The surface this antibody Fv covered ran from the end of one helix, around a short loop and along the next helix, mixing nonpolar side chains with acidic and basic ones. It belonged to the target, a four-helix bundle protein from Pseudomonadota.

Target sequence: MTQKIRDHKDLEVWKKGKTLVKEIYLITAQFPPTEKYNLSSQMQRAAISIPANIAEGYMRASRKEYLQFLAIASGSASELETLIIIAAELGFIKPAQTIILSKTADDLRRMLFGLRQKLAQTPKPNTQNPIAA

Starting design: VH: EVQLQESGPSLVKPSQTLSLTCSVTGDSFTSGYVSWIRKFPGNKLEYMGYIVLNGNTDYHPSLKSRISITRDTSKNQYYLQLNSVTTEDTATYYCASILTLVWGAGTTVTVSS VL: DIVLTQSPATLSVTPGDSVSLSCRASQSVDEALHWYQQKSHESPRLLIKYADRLVSGIPSRFSGSGSGTDFTLSINSVETEDFGMYFCQQLVEDPLTFGGGTKLEIK

Folding the sequences together gives this model.
């Protein structure tokens, strides 16, 4: 049965972003307490920004605004990937776990790029219900 | 551009300690994660272990009793020591940062009397 | 440790042939598998990351596929510069183990 997108919660990119937020909170809970307001906080904010901006953009009336929020989400995914690598280099995340988290952030950027390309190429009147990535 | 270069002796006698240096050069984005990998004459690669900026190490279990990886951040250098070598430790040794996908050129070490 | 078994150990081909190299994992590594090429007297060069993502600057005749436990590196129309060793590496579990390698050599 083909699923129609009715809500941002039906978007695969939103679901994957939400899952990554949980993973980032779990991993940053293991960081030294001195990072609570530094690296842990920055990683958590970057992670939250991804699904939050997807949701915010989805309900906007204009396609231009939707694309802008998706661009912000994509930038946050890039920021998060960078912070994951830094955390690994500092010894806070093991190499294997770093690679899995980094791949997830990269997957989100690729999904967001695809969605933005489809929206920019499709002049259909209703932008509030885009096809899932 | 980050570059890694291994240096050290090309010949080590059995029962001695193999000591290698990895020098990291390039721009201000230095690698904070350095691993040592070796390639045996039969072309088998072995991941030996790593060190990160906070000094934490992790070693392959088969080497744990005789390997030490250390660093000197002021020189941007990373060191491998392998104790009690045998002819089976003859290999080409690489330092690498797998997270940034940069490998050194490798240095061949022969263990022979 | 996750064991990666590469086959065949040696593959002899004529330039222009298309080939496939196999890497099998002892347990699932999802898509967290890289492919490297190592030519004589050179350091390893990353070809494919995450099973199927061609690295920038690597010729398009290289491609990767697979997920879970079975992975394939394909070379469409082998060129003379492609001869050498090929390794897979799993990136899901420390230690980040390598396969035993496949030697691609001229027939």
């Amino acid at each position: 049965m083909t699923q129609k997108i009715r809500d941002h919660k039906d978007l695969e990119v939103w679901k994957k972003g939400k899952t990554l937020v949980k993973e980032i909170y779990l991993i940053t809970a293991q960081f030294p307490p001195t990072e609570k307001y530094n690296l842990s906080s920055q990683m958590q904010r970057a992670a939250i920004s991804i699904p939050a901006n997807i949701a915010e953009g989805y309900m906007r009336a204009s396609r231009k605004e939707y694309l802008q929020f998706l661009a912000i989400a994509s930038g946050s995914a890039s920021e998060l990937e960078t912070l994951i690598i830094i955390a690994a280099e500092l010894g806070f995340i093991k190499p294997a776990q770093t690679i899995i988290l980094s791949k997830t952030a990269d997957d989100l950027r690729r999904m967001l790029f695809g969605l933005r390309q489809k929206l920019a190429q499709t002049p259909k009147p209703n932008t509030q219900n885009p096809i899932a990535a | 551009e980050v570059q890694l270069q291994e240096s050290g002796p090309s010949l080590v006698k059995p029962s001695q300690t193999l000591s290698l240096t990895c020098s990291v050069t390039g721009d201000s984005f230095t690698s904070g994660y350095v691993s040592w990998i070796r390639k045996f004459p039969g072309n088998k690669l072995e991941y030996m272990g790593y060190i990160v900026l906070n000094g934490n190490t992790d070693y392959h279990p088969s080497l744990k009793s005789r390997i030490s990886i250390t660093r000197d951040t002021s020189k941007n250098q990373y060191y491998l020591q392998l104790n009690s070598v045998t002819t089976e430790d003859t290999a080409t040794y690489y330092c690498a940062s797998i997270l940034t996908l940069v490998w050194g050129a490798g240095t061949t070490v022969t263990v022979s009397s | 440790d996750i064991v990666l078994t590469q086959s065949p150990a040696t593959l002899s081909v004529t330039p222009g042939d298309s080939v496939s190299l196999s890497c099998r994992a002892s347990q699932s590594v999802d898509e967290a598998l890289h492919w490297y090429q190592q030519k004589s007297h050179e350091s390893p060069r990353l070809l494919i990351k995450y099973a199927d993502r061609l690295v920038s600057g690597i010729p398009s005749r290289f491609s990767g596929s697979g997920s879970g436990t079975d992975f394939t590196l394909s070379i469409n129309s082998v060129e003379t510069e492609d001869f050498g060793m090929y390794f897979c590496q799993q990136l899901v579990e420390d230690p980040l183990t390598f396969g035993g390698g496949t030697k691609l050599e001229i027939k």

All the structures and outcomes here are model predictions, and none was checked by experiment. Residues are numbered sequentially along each chain, without an antibody numbering scheme, and binder residues are marked VH or VL.

In the starting design, VH lay over the target's Glu89, Leu90, Gly91 and Pro95, while VL extended along Ile99 and Lys103 to Asp106, Asp107 and Arg110. Each trial was built on the best design so far and compared with it.

The first trial combined VH p.Gly32Asn, VH p.Tyr33Ala and VL p.Leu96Thr. VH Tyr33 had rested against the target's Glu89 and Pro95, which VH Gly32 and VL Leu96, respectively, only grazed. With these substitutions in place, predicted binding fell sharply. The complex could not be modelled with confidence, leaving no new contacts to inspect. Losing the tyrosine ring may have left a gap, though any of the three could have contributed.

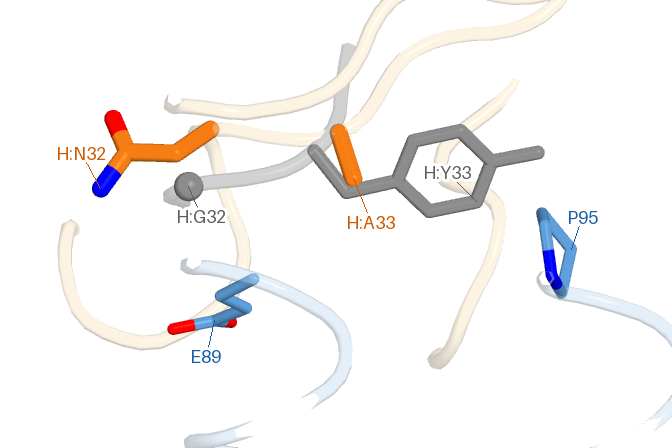
VH p.Tyr33Ala and VH p.Gly32Asn near Glu89 and Pro95, with old side chains in gray, new ones in orange and target residues in blue. The close-ups each come from a single predicted structure, whose polar contacts are dashed; a bond that most other predictions lack is treated as absent in the text.

The second trial brought together VH p.Val52Asn, VL p.Leu91Ile and VL p.Val92Met. VH Val52 had sat against the target's Gly91, VL Leu91 had packed against Ile99, and VL Val92 had brushed Ala96 and Ile100. The predicted effect on binding was strongly unfavorable. No reliable arrangement of the complex emerged, and the cause could not be traced to one substitution.

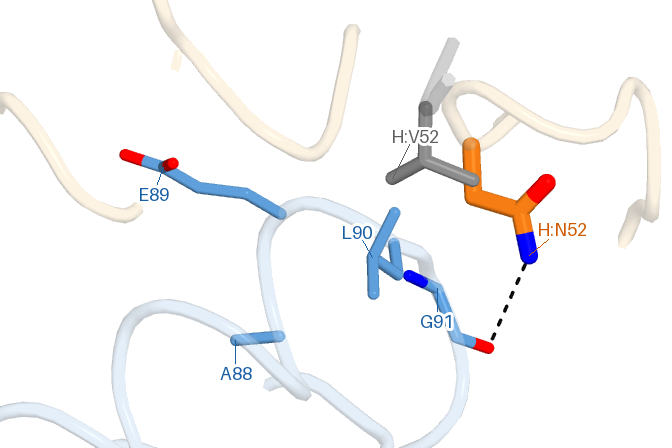
VH p.Val52Asn beside the target's Ala88, Glu89, Leu90 and Gly91.

Next came VH p.Tyr33Leu, at the ring touching the target's Glu89 and Pro95, and VL p.Glu31Gln, at a glutamate salt-bridged to Lys103. Introduced into the starting design, the pair produced a predicted gain in binding and was carried forward. VH Leu33 kept the contact with Glu89, and VL Gln31 still lay against Lys103, without the salt bridge. VH Leu99 also lost touch with Ile99. These losses did not explain the gain, and neither substitution could be credited alone.

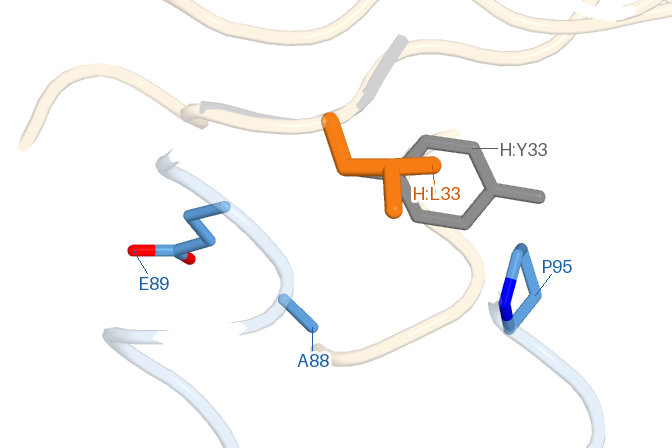
VH p.Tyr33Leu with the target's Ala88, Glu89 and Pro95.

The fourth trial tested VH p.Asn54Tyr, VH p.Asp58Leu and VL p.Val92Ile. The old residues had only skimmed the target, at Leu90, at Lys94, and at Ala96 and Ile100, respectively. With all three in place, predicted binding stayed about level, and they were not kept. VH Tyr54 packed against Leu90 and Phe92, VH Val52 reached Leu90, and VL Ile92 met Ile100, while VH Leu58 found no lasting partner. The extra nonpolar contact brought no evident net benefit.

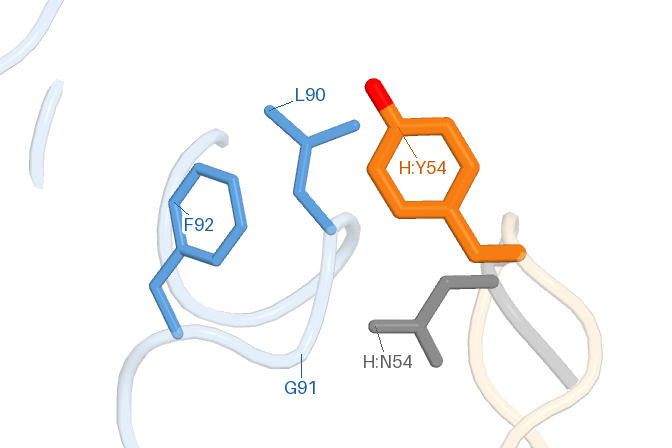
VH p.Asn54Tyr next to the target's Leu90, Gly91 and Phe92.

The fifth trial made VH p.Val52Met, VH p.Leu53Gln and VL p.Tyr50Lys. VH Val52 had touched the target's Gly91, and VH Leu53 had covered Glu89 and Leu90, with a backbone-to-backbone hydrogen bond to Glu89. VL Tyr50 had lain against Ile99 and Lys103, hydrogen-bonding to the Ile99 backbone. The computed effect on binding was very unfavorable. The binder's placement became uncertain. Trading an aromatic ring for a positive charge beside Lys103 was one plausible cause among the three.

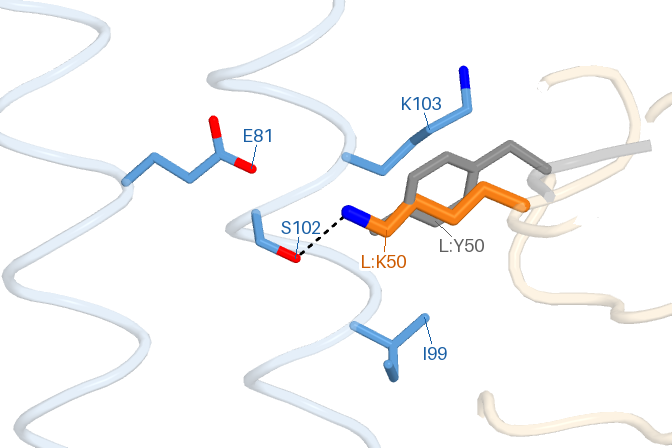
VL p.Tyr50Lys among the target's Glu81, Ile99, Ser102 and Lys103.

The sixth trial, VL p.Leu96Arg, replaced a leucine that by then rested on the target's Ala96. Introduced into the best design so far, it produced a large loss in predicted binding. No dependable complex was obtained. A long, charged side chain probably suited this nonpolar spot poorly.

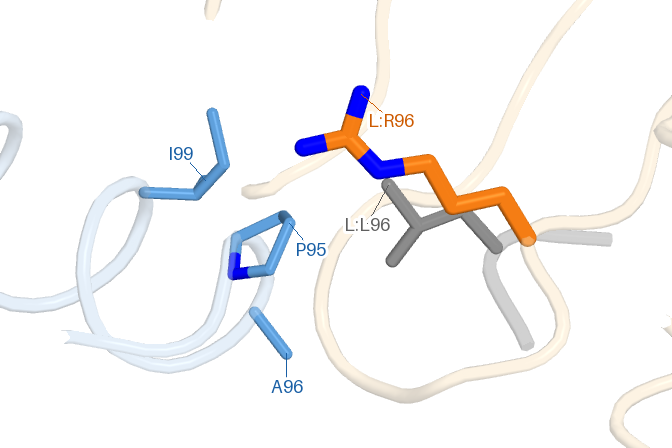
VL p.Leu96Arg facing the target's Pro95, Ala96 and Ile99.

The seventh trial joined VH p.Phe29Leu, VH p.Tyr50Ile and VL p.Leu96Thr, whose original residues had contacted the target's Glu89, Pro95 and Ala96, respectively. With these in place, predicted binding dropped steeply. The model could not settle on a bound structure. Aromatic rings often stack well on proline, so losing VH Tyr50 may have mattered, but so might the other substitutions.

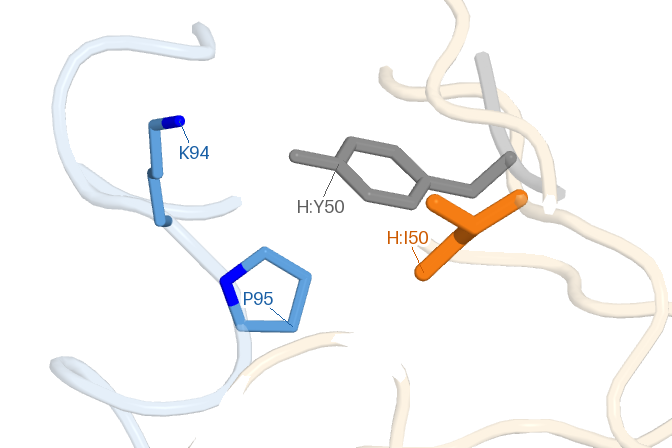
VH p.Tyr50Ile near the target's Lys94 and Pro95.

The eighth trial returned to the leucine against the target's Ala96 with VL p.Leu96Glu. Its predicted effect on binding was severely unfavorable, again without a trustworthy structure. Since both charges had fared badly, as had both combinations containing threonine, the position seemed to need a sizeable nonpolar side chain.

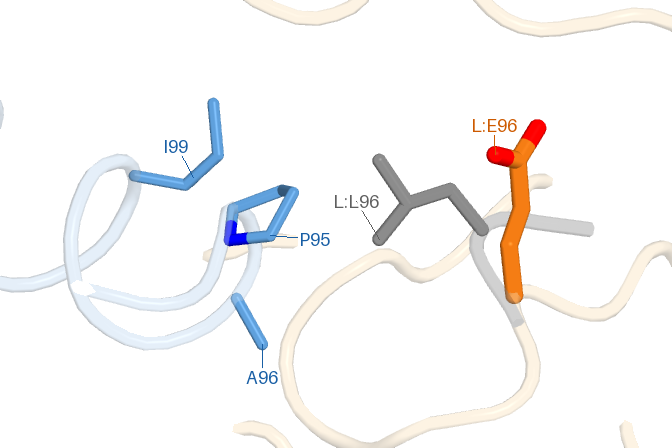
VL p.Leu96Glu alongside the target's Pro95, Ala96 and Ile99.

In the ninth trial, VH p.Leu33Ala shortened the side chain lying against the target's Glu89. It produced a large predicted loss in binding to the target, and no convincing complex remained. A methyl group was probably too small for the space that leucine or tyrosine had filled, which may also have hurt the first trial.

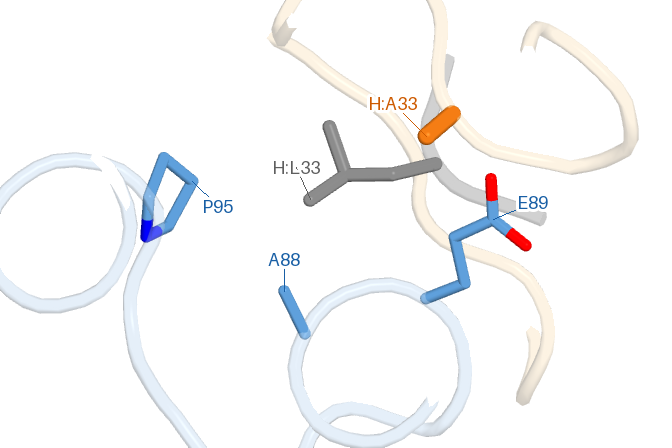
VH p.Leu33Ala by the target's Ala88, Glu89 and Pro95.

The tenth trial, VH p.Val52Tyr, enlarged the residue over the target's Gly91. With it in place, predicted binding was essentially unchanged, and valine stayed. The tyrosine also rested on Gly91, and a salt bridge appeared between VH Asp58 and Lys94. Glycine has no side chain, so there may have been room for a ring but little more for it to grip.

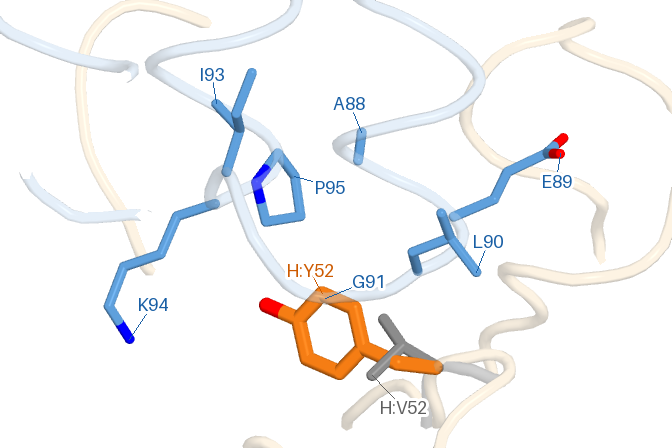
VH p.Val52Tyr along the target's loop at Gly91, with Glu89, Leu90, Lys94 and Pro95 nearby.

The eleventh trial was VL p.Ala32Tyr, at an alanine with no consistent target contact. Its predicted effect on binding was favorable, and it joined the best design so far. The ring packed against the target's Ile100 and Lys103. Elsewhere, VH Val52 reached Leu90 and VH Asp58 paired with Lys94, while VL Tyr50 lost its hydrogen bond to the Ile99 backbone. The tyrosine likely filled vacant space, covering the isoleucine and the hydrocarbon stem of the lysine.

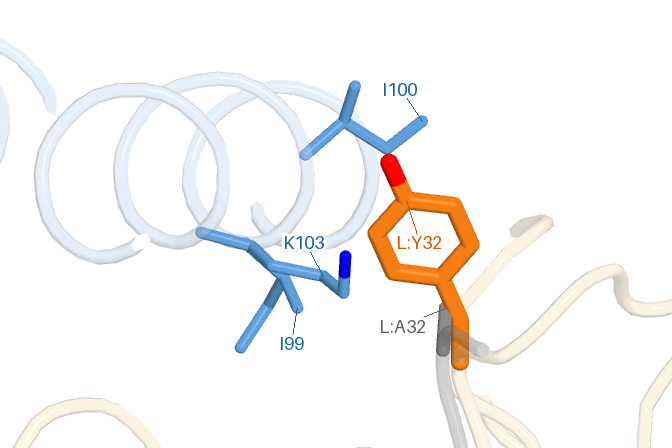
VL p.Ala32Tyr with the target's Ile99, Ile100 and Lys103.

The twelfth trial, VH p.Asn54Pro, replaced an asparagine that was now hydrogen-bonded to the backbone of the target's Leu90. Introduced into the best design so far, it produced a gain in predicted binding and was retained. The proline packed against Leu90 in place of that bond. Tyrosine had also reached Leu90, in a combination that brought no gain, so proline may have helped further by stiffening the binder's loop.

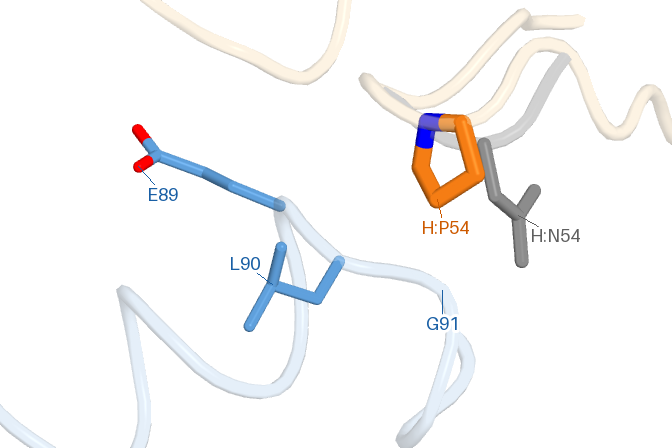
VH p.Asn54Pro beside the target's Glu89, Leu90 and Gly91.

The thirteenth trial paired VH p.Leu33Arg with VH p.Tyr50Phe. The leucine had touched the target's Ala88 and Glu89, and the tyrosine had lain on Pro95. With both in place, predicted binding fell, and they were dropped. VH Arg33 lost Ala88 and touched Glu89 without forming a salt bridge. VH Phe50 stayed on Pro95, which VL Leu96 now reached too. An unpaired charge could explain the decline, although the missing hydroxyl could not be ruled out.

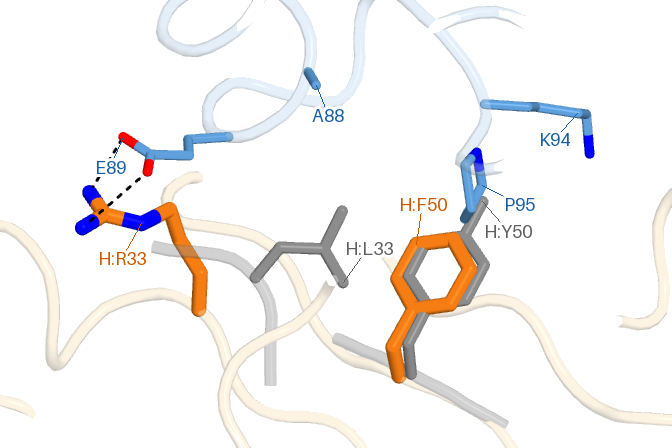
VH p.Leu33Arg and VH p.Tyr50Phe around the target's Ala88, Glu89, Lys94 and Pro95.

The fourteenth trial combined VH p.Leu33Ile, VH p.Asp58Tyr and VL p.Leu91Lys. The old residues had, in that order, contacted the target's Ala88 and Glu89, formed a salt bridge with Lys94, and packed against Ile99. The computed effect on binding was strongly unfavorable. VH Ile33 kept its partners and, like VH Ile98, gained Pro95, but VH Tyr58 held nothing steadily and VL Lys91 brought a charge up against Ile99. VH Val52 lost Leu90, and VL Asp94 lost both its packing and its backbone hydrogen bond at Ala96. The misplaced charge and broken salt bridge were plausible causes, neither tested alone.

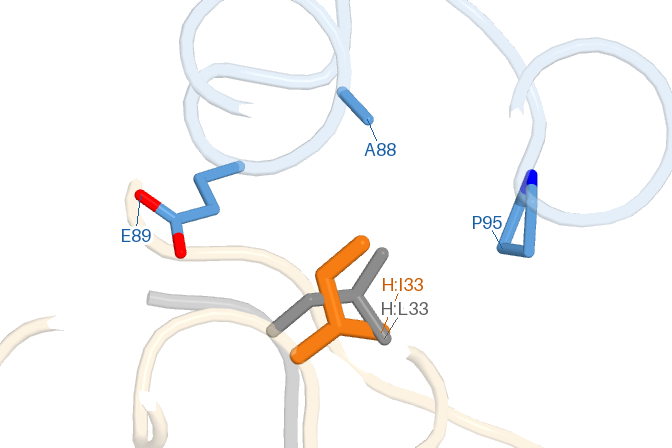
VH p.Leu33Ile near the target's Ala88, Glu89 and Pro95.

The fifteenth trial, VL p.Tyr32His, changed the ring covering the target's Ile100 and Lys103. It produced a predicted loss in binding, so tyrosine stayed. Histidine touched the same residues, and VL Tyr50 regained its hydrogen bond to Ile99, so the contacts alone did not explain the loss. A smaller, more polar ring probably covered the patch less well.

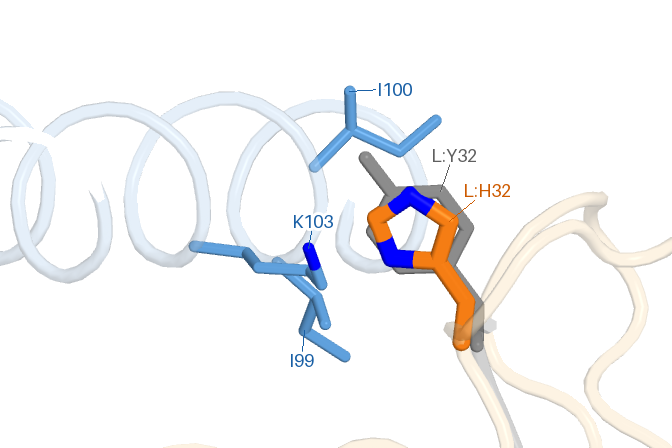
VL p.Tyr32His facing the target's Ile99, Ile100 and Lys103.

The sixteenth trial made VL p.Gln31Glu, VL p.Leu91Val and VL p.Val92Lys. VL Gln31 had by then only grazed the target's Lys103, VL Leu91 had rested on Ile99, and VL Val92 had brushed Ala96 and Ile100. With these in place, predicted binding rose, and all were kept. VL Glu31 restored the salt bridge to Lys103, VL Val91 stayed against Ile99, and VL Lys92 remained peripheral. VL Asp94 gained contact with Pro95, while VL Arg53 lost its salt bridge to Asp106. The restored bridge may have helped, but an earlier gain had accompanied its removal, so the credit remained shared.

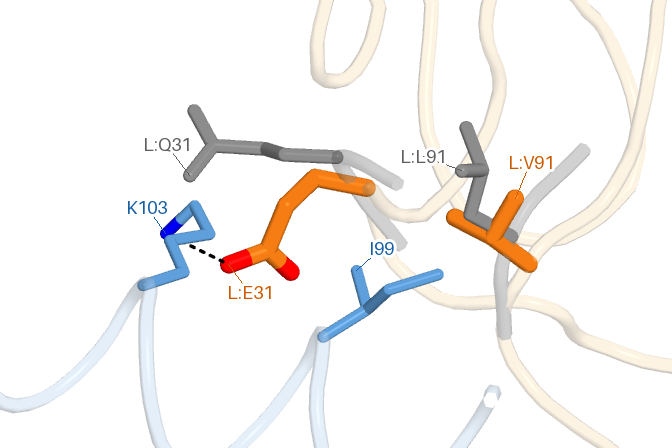
VL p.Leu91Val and VL p.Gln31Glu with the target's Ile99 and Lys103.

That design was the best overall, with a confidently modelled interface and far better predicted binding than the start. It carried VH p.Tyr33Leu, VH p.Asn54Pro, VL p.Ala32Tyr, VL p.Leu91Val and VL p.Val92Lys, with VL Glu31 back as it began.

Final design: VH: EVQLQESGPSLVKPSQTLSLTCSVTGDSFTSGLVSWIRKFPGNKLEYMGYIVLPGNTDYHPSLKSRISITRDTSKNQYYLQLNSVTTEDTATYYCASILTLVWGAGTTVTVSS VL: DIVLTQSPATLSVTPGDSVSLSCRASQSVDEYLHWYQQKSHESPRLLIKYADRLVSGIPSRFSGSGSGTDFTLSINSVETEDFGMYFCQQVKEDPLTFGGGTKLEIK

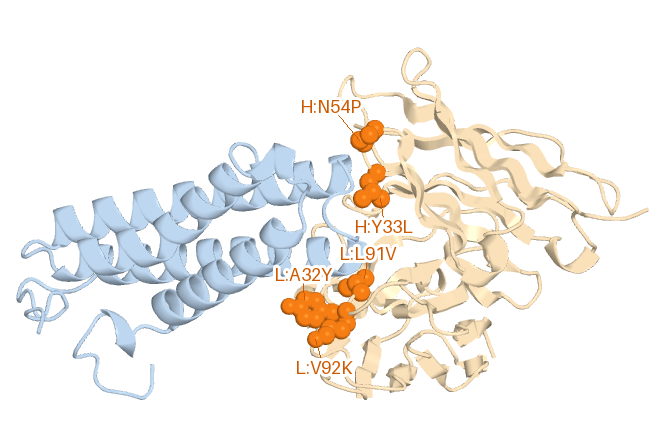
The whole final complex, with the target in pale blue, the binder in pale orange and side chains that differ from the start as orange spheres.

For this target, the predictions favored close nonpolar and aromatic cover. Around the target's Ala88 to Gly91, that meant leucine at VH 33 and proline at VH 54, with VH Val52 on the loop and VH Leu53 hydrogen-bonded backbone to backbone with Glu89. The target's Pro95 and Ala96 were covered by VH Tyr50, VH Ile98, VL Asp94 and VL Leu96. Along Ile99, Ile100 and Lys103, the favored design had an aliphatic residue at VL 91 and tyrosines at VL 32 and VL 50. Salt bridges ran from VL Glu31 to Lys103 and from VL Arg53 to Asp107, though their separate value was unsettled, and VL Arg53 also sat near the like charges of Lys103 and Arg110.

The predictions argued most clearly against alanine at VH 33, either charge at VL 96, and shrinking the tyrosine at VL 32. Positive charges at VH 33, VL 50 and VL 91 were also suspect, though seen only in combinations. Added bulk at VH 52 offered no advantage, whereas a large ring in the space beside the target's Ile100 and Lys103 improved predicted binding on its own.